The target is a LysM domain-containing protein from unclassified Candidatus Gastranaerophilales.

Target sequence: MVDFNRVNDALENGANESDEVKIELITLSGIQNYTIEAGMTIKEFKETYDLDNVKIVNEDGDVMRSNDLFEADGKYFTSTPKKNG

Starting minibinder sequence: SIRMESLVAELKALISYGFSLLIQLIEKAPEARQVIQMITDKMVDLKEVLNGEEELSEEELEELIREAEEVIAEIREKLGGFVAEIEAENNS

This is the structural model for those sequences.
Amino acid sequence: MVDFNRVNDALENGANESDEVKIELITLSGIQNYTIEAGMTIKEFKETYDLDNVKIVNEDGDVMRSNDLFEADGKYFTSTPKKNG
Amino acid sequence: SIRMESLVAELKALISYGFSLLIQLIEKAPEARQVIQMITDKMVDLKEVLNGEEELSEEELEELIREAEEVIAEIREKLGGFVAEIEAENNS
Repeated sequence: MVDFNRVNDALENGANESDEVKIELITLSGIQNYTIEAGMTIKEFKETYDLDNVKIVNEDGDVMRSNDLFEADGKYFTSTPKKNG
Repeated sequence: SIRMESLVAELKALISYGFSLLIQLIEKAPEARQVIQMITDKMVDLKEVLNGEEELSEEELEELIREAEEVIAEIREKLGGFVAEIEAENNS
């Protein structure tokens, strides 16, 4: 019995719908809900939604790095980048 | 040192409490989003200093703790009615 066929097709085809995460982004406009690909980085997210000018901050207050991934059902703040003091 | 660890733990707890309040306030008081965002920016600043690569002295940690306490006091001052609702729900 070969179990690889069912898994192999999903992996090779990039089954985006099976690897989606939902997040909440807290902004001045309100709480915005996104459904995104699980492998989408912070950088890709910002580029996709034109958010390059803000920091994405997790619930612990840590600023997310460009290569970080979102967590499922995660809540995130936005924060304005600061000038050098 | 044991004192450094205690100060770091205290600062982390204050920052965590502040973010926990902000999350709950957003859900209860969406009309206060501008004040909440301003306070969020202050909390993020504190967390970034704590997470920085520079080592902090005990004196610097004590200053950050005072700043965190002031931010939490600002939350209570500006959003106190909503904070009281949150605390009442937690206690009843």

All structures and effects on binding here are computed estimates, presumably reasonable but never measured.

Taken together, the binder mutations F19->Q, V44->T and K47->H are predicted to strongly disfavor binding. In the starting design, F19 on helix 1 rests against target G61 and F77. On helix 2, V44 meets target V57 and S79, while K47 pairs with target D62 and hydrogen-bonds to the D60 backbone. The variant cannot be placed reliably, so a cost from weaker nonpolar packing and a lost charge is only an inference. The starting design is kept.

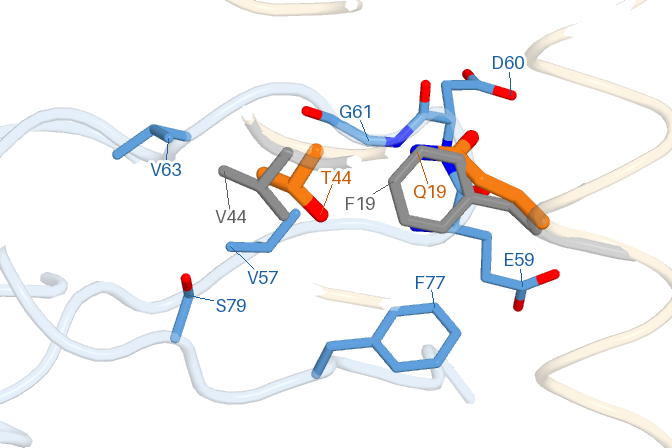
F19->Q and V44->T are laid onto the earlier pose near target V57, G61, F77 and S79, with old side chains gray, new ones orange and target residues blue. Only one of the repeated predictions is pictured each time, with dashes for its possible hydrogen bonds; the discussion ignores those that don't recur across predictions.

The pair F19->L and I26->E is likely a wash for predicted binding. Binder L19 only grazes target E59 through G61 and F77. In the binder's loop, E26 still meets the target's own I26 but gives up target I31. Elsewhere, binder R33 gains target G30, and binder E27 comes near the like-charged target E24. The thinner packing seems tolerable, but neither mutation is carried forward.

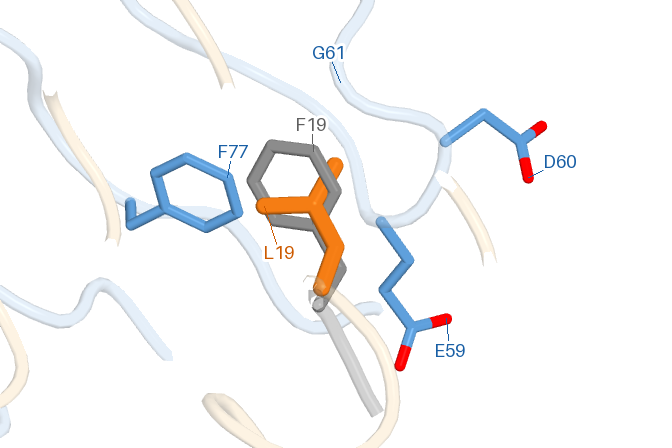
F19->L is shown beside target E59, D60, G61 and F77.

For Q37->L, D41->H and V44->L, predicted binding to the target is far lower. On helix 2, Q37 originally hydrogen-bonds to the backbone of target T78, and D41 to target S79. Leucine cannot make the former bond, and larger side chains at 41 and 44 may crowd the target strands. With no dependable pose for the variant, the cause stays open, and the mutations are dropped.

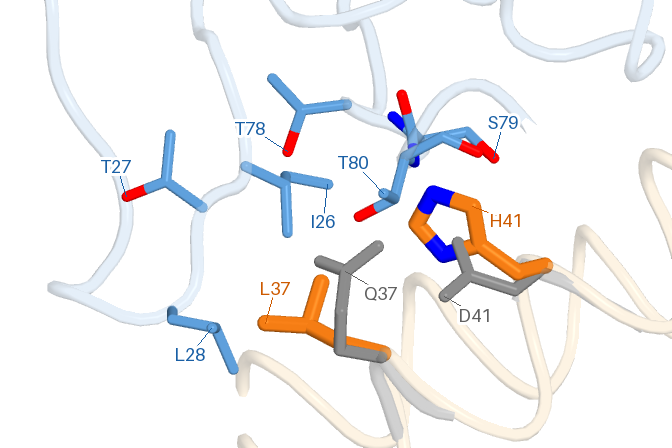
Q37->L and D41->H are overlaid on the earlier pose near target L28, T78 and S79.

For the F19->M, Q37->N and E48->M variant, the predicted verdict is an equivalent binder. Flexible, nonpolar M19 keeps the contacts with target G61 and F77. Binder N37 stays against target L28 and moves its backbone hydrogen bond from target T78 to T27. Binder M48 loses the salt bridge to target K55 but lies against V63 and P81. These exchanges may balance out, and the starting design remains the best so far.

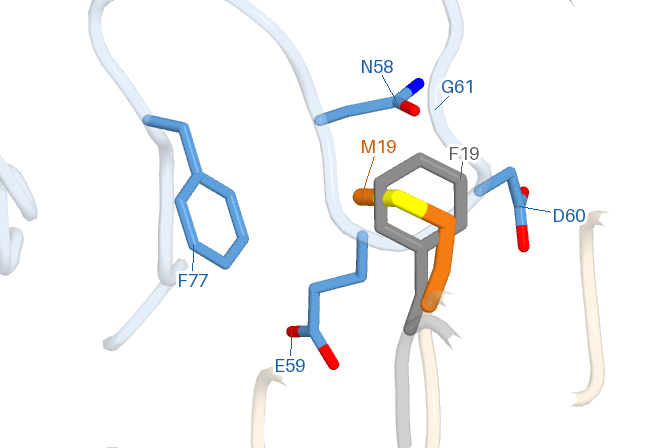
F19->M is shown with target N58 through G61 and F77.

The variant with L22->T, V44->W and D45->H behaves in the prediction as a severely compromised binder. Beforehand, binder L22 touches target F77, V44 sits against target V57 and S79, and D45 pairs with target K82. Tryptophan may be too large for the valine's space, but no trustworthy complex emerges to separate this from the other changes. None is kept.

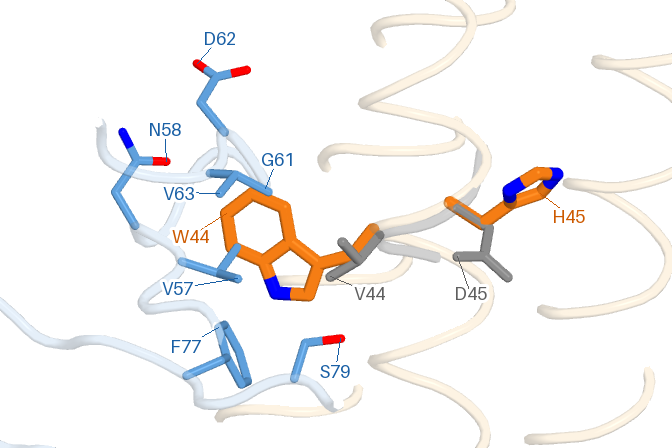
V44->W and D45->H are superimposed on the earlier pose near target V57, V63, F77 and S79.

As a set, L22->R, I26->L, E27->K and E48->S appear to disfavor binding in the modelled complex. Binder R22 still reaches target F77, and binder L26 touches target I26 and F77. However, K27 and S48 have no lasting partners, so the salt bridges to target K75 and K55 disappear. Binder F19 also leaves target F77, and N51 loses its hydrogen bond to target D62. These losses plausibly add up, and the variant is set aside.

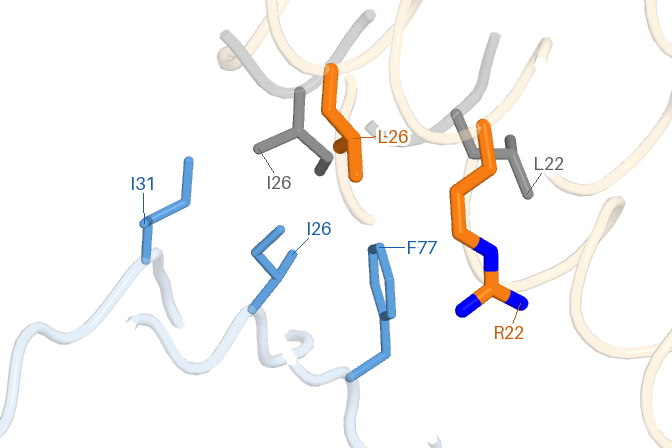
Binder mutations I26->L and L22->R are shown with target I26, I31 and F77.

Combining F19->E, R33->Y, D45->S and E48->R is predicted to be a major setback. No reliable pose is found, leaving only the old contacts as a guide. Binder E19 would bring a charge against target F77, S45 could not form the salt bridge to target K82, and R48 would face the positive target K55. The hydrogen bond from binder R33 to the target L28 backbone is also at risk. The starting design stands.

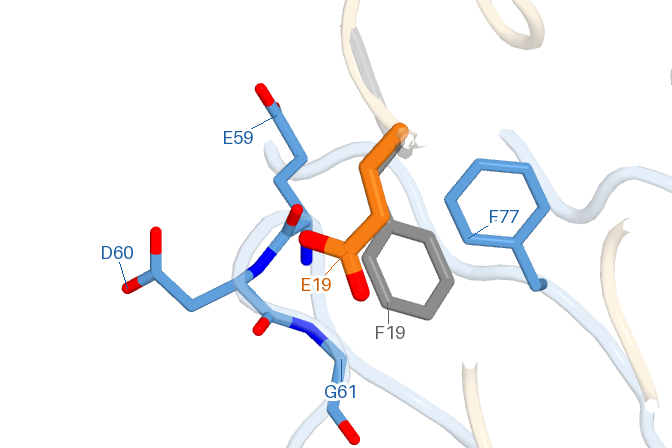
F19->E is laid onto the earlier pose beside target E59, D60, G61 and F77.

With F19->V, I23->E, R33->A and D45->E, computed binding is much lower. Binder F19 and I23 originally share target F77, and I23 also touches target E59. A glutamate at 23 might repel E59 just as the smaller V19 covers less of the ring. The variant's placement is too uncertain to confirm this, and it is discarded.

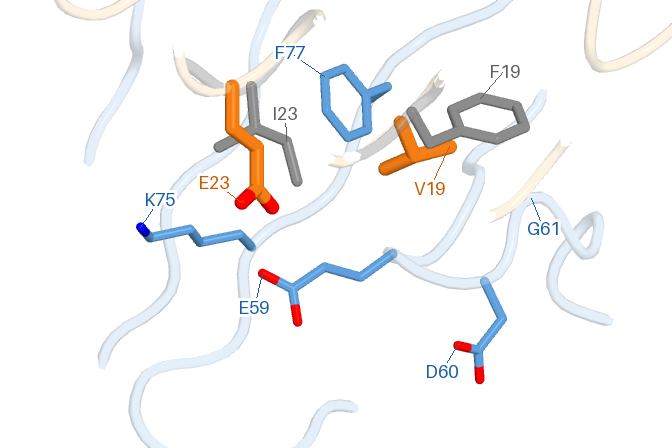
F19->V and I23->E are shown near target E59, G61, K75 and F77.

The computed verdict on I23->L with E27->N is an improved binder. Binder L23 retains target E59 and F77 and now reaches K75, while N27 gives up the salt bridge to that lysine and only brushes it. Binder R33 gains target G30. Leucine's different branching may fit better, or removing a negative charge near target E24 may help. Both mutations enter the best design so far.

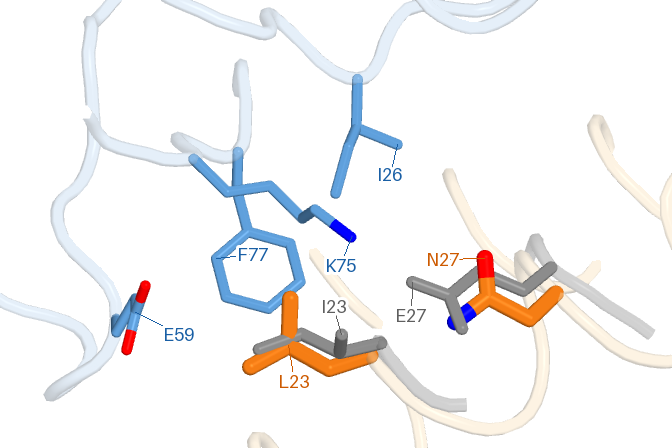
I23->L and E27->N are shown with target I26, E59, K75 and F77.

The R33->A and Q37->I variant is modelled as a compromised binder. Binder R33 lies along target S29 and G30, whereas alanine reaches only G30. Binder I37 touches target I26, T27, L28 and F77 but cannot keep glutamine's hydrogen bond to the T78 backbone. In this particular pose, the added packing may not repay what is lost. The best design so far is unchanged.

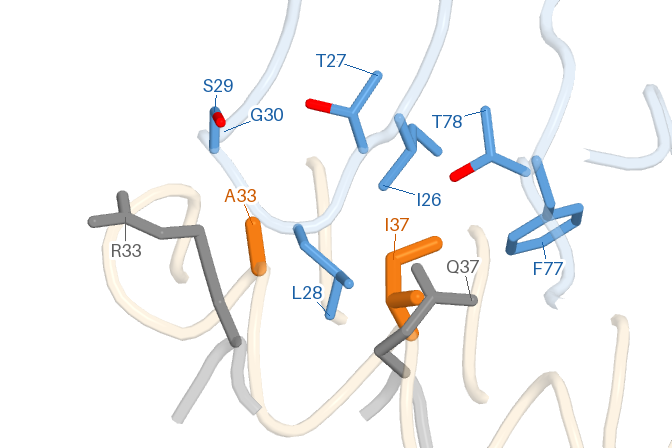
Q37->I and R33->A are shown against target I26 through G30, F77 and T78.

Together, R33->Q, D41->H and E48->R are expected to weaken binding sharply. The original residues engage the target's S29 and G30, S79, and K55, respectively. Histidine may disrupt the hydrogen bond to S79, and arginine would put like charges together at K55. Both ideas are conjecture because the variant finds no convincing placement, and it is not retained.

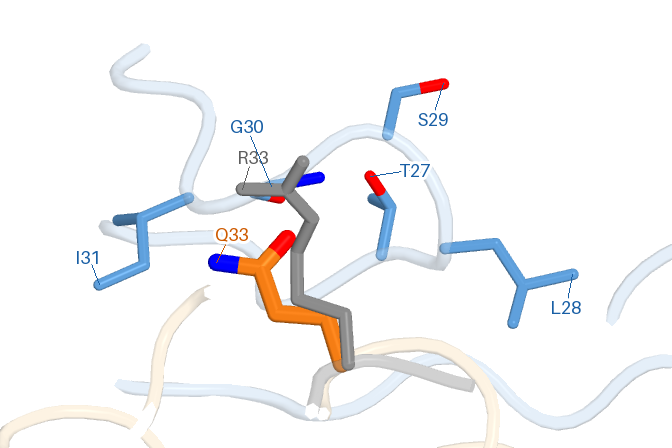
R33->Q is shown beside target T27 through I31.

The combination I15->Q, L23->R and Q37->I is likely a large improvement in predicted binding. The binder shifts on the target. Its position 15, previously without a steady partner, now rests on target F77. Binder R23 trades leucine's packing for a salt bridge with target E24, and I37 lies against target T27 and L28 without the old backbone hydrogen bond.

In the shift, binder F19 and L22 leave target F77, F19 moves onto target I26 and I31, and binder K12 pairs with target D60. Since Q37->I also appears in a variant that fares worse, the gain may depend on the new arrangement as a whole. All three mutations are carried forward.

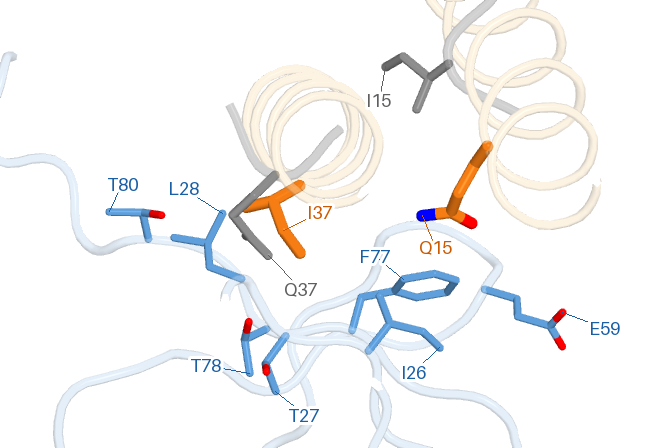
Q37->I and I15->Q are shown with target T27, L28, E59, F77 and T78.

For I36->W and K47->H, modelled binding falls steeply. Binder W36 keeps target F77 and adds target I26. Binder H47 hydrogen-bonds to the target G61 backbone and touches V63, but lacks lysine's salt bridge to D62. Binder K12 also parts from target D60, F19 from target I31, and Q34 from target L28. Extra central packing apparently cannot make up for these losses, and both mutations are dropped.

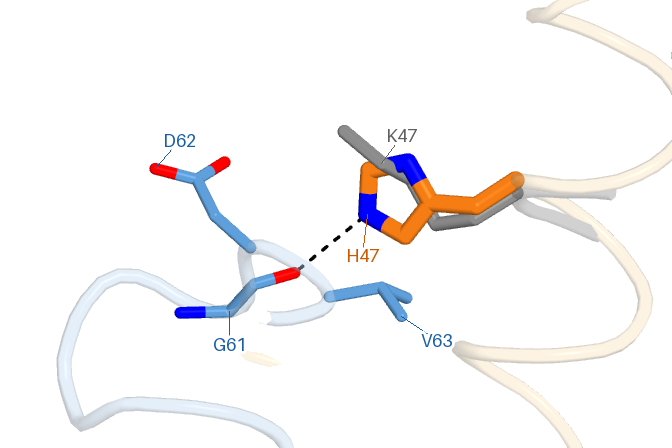
K47->H is shown near target G61, D62 and V63, with the old binder laid onto the new pose.

For F19->V, S20->D, P30->Q and R33->A, the predicted verdict is an improved binder. Binder V19 releases target E24 and I31, keeps I26 and K75, and picks up F77, while binder I36 gains target I26. Binder D20 has no steady contact, and Q30 and A33 only skim the target loop around L28, where R33 had a backbone hydrogen bond. Smaller side chains may let the helices settle in the shifted pose, even though binder R23 now approaches the positive target K75. No single mutation can be credited, and all four are adopted.

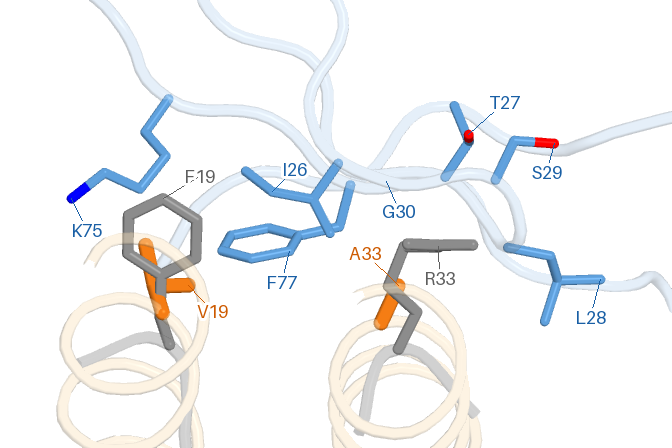
F19->V and R33->A are shown with target I26 through G30, K75 and F77.

The variant carrying V8->A, R23->A and I36->V is predicted to behave as a greatly impaired binder. Binder V8 had only a glancing contact with target D60, and V36 retains target I26 and F77. The clearest change is that A23 cannot pair with target E24. Binder K12, Q15 and V19 also lose target D60, F77 and I26, respectively, suggesting that helix 1 loosens. The mutations are not kept.

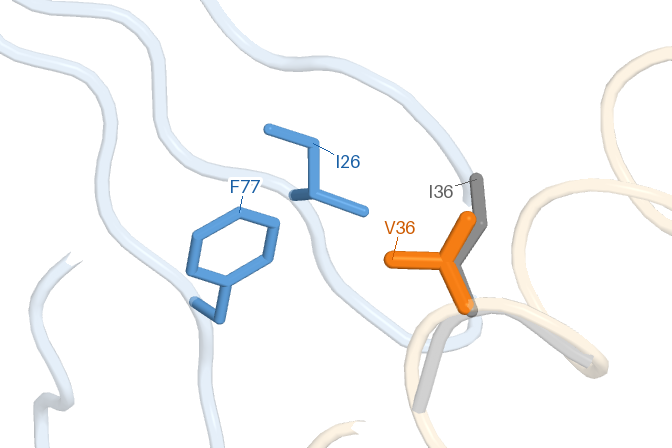
I36->V is shown beside target I26 and F77.

Taken as a group, K12->M, Q15->H, V44->F and E48->I are computed to strongly disfavor binding. Nonpolar residues cannot maintain the salt bridges from binder K12 to target D60 or from binder E48 to target K55 and K82. Phenylalanine may also overfill the space against target V57 and V63, and histidine alters a partner of target F77. No credible pose is available to test these inferences, and the variant is rejected.

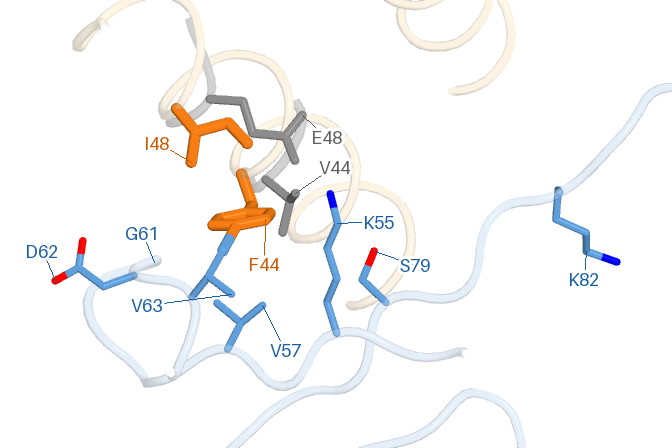
V44->F and E48->I are shown near target K55, V57, V63 and K82.

The best design overall carries I15->Q, F19->V, S20->D, I23->R (by way of leucine), E27->N, P30->Q, R33->A and Q37->I. It is predicted to bind far better than the starting design, with a confidently modelled interface.

Final sequence: SIRMESLVAELKALQSYGVDLLRQLINKAQEAAQVIIMITDKMVDLKEVLNGEEELSEEELEELIREAEEVIAEIREKLGGFVAEIEAENNS

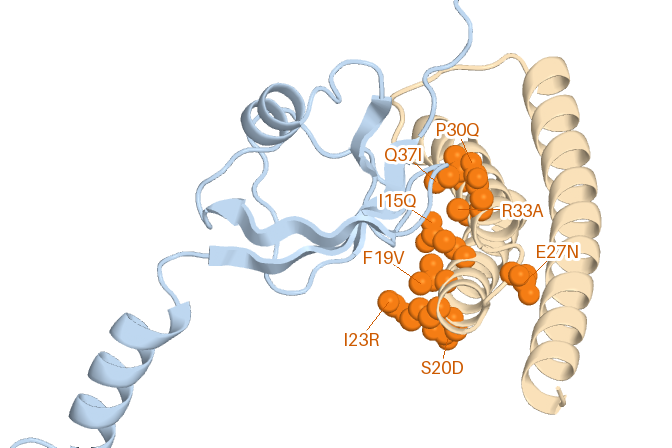
The final complex shows the target in pale blue and the binder in pale orange, with side chains that differ from the start as orange spheres.

The predictions favor a binder that covers the target's nonpolar I26, L28, I31, V57, V63 and F77 with side chains of moderate size. Binder V19, L22, I36, I37 and V44 supply aliphatic surface, helped by Q15, Q34 and T40, while M43 covers target D60 and G61. Position 19 need not be aromatic, and in the final pose position 33 can be small.

Around this patch, the predictions favor complementary charges: binder K12, R23 and K47 opposite target D60, E24 and D62, binder E48 opposite target K55 and K82, and binder E53 opposite target R65. Binder D41 and N51 add hydrogen bonds to target S79 and D62.

They argue against tryptophan at binder position 36, histidine at 41 or 47, arginine at 48, replacing V44, and stripping the charges from K12 or R23. Each of these changes appears only alongside others, so the cautions are firmer for the combinations than for any one mutation.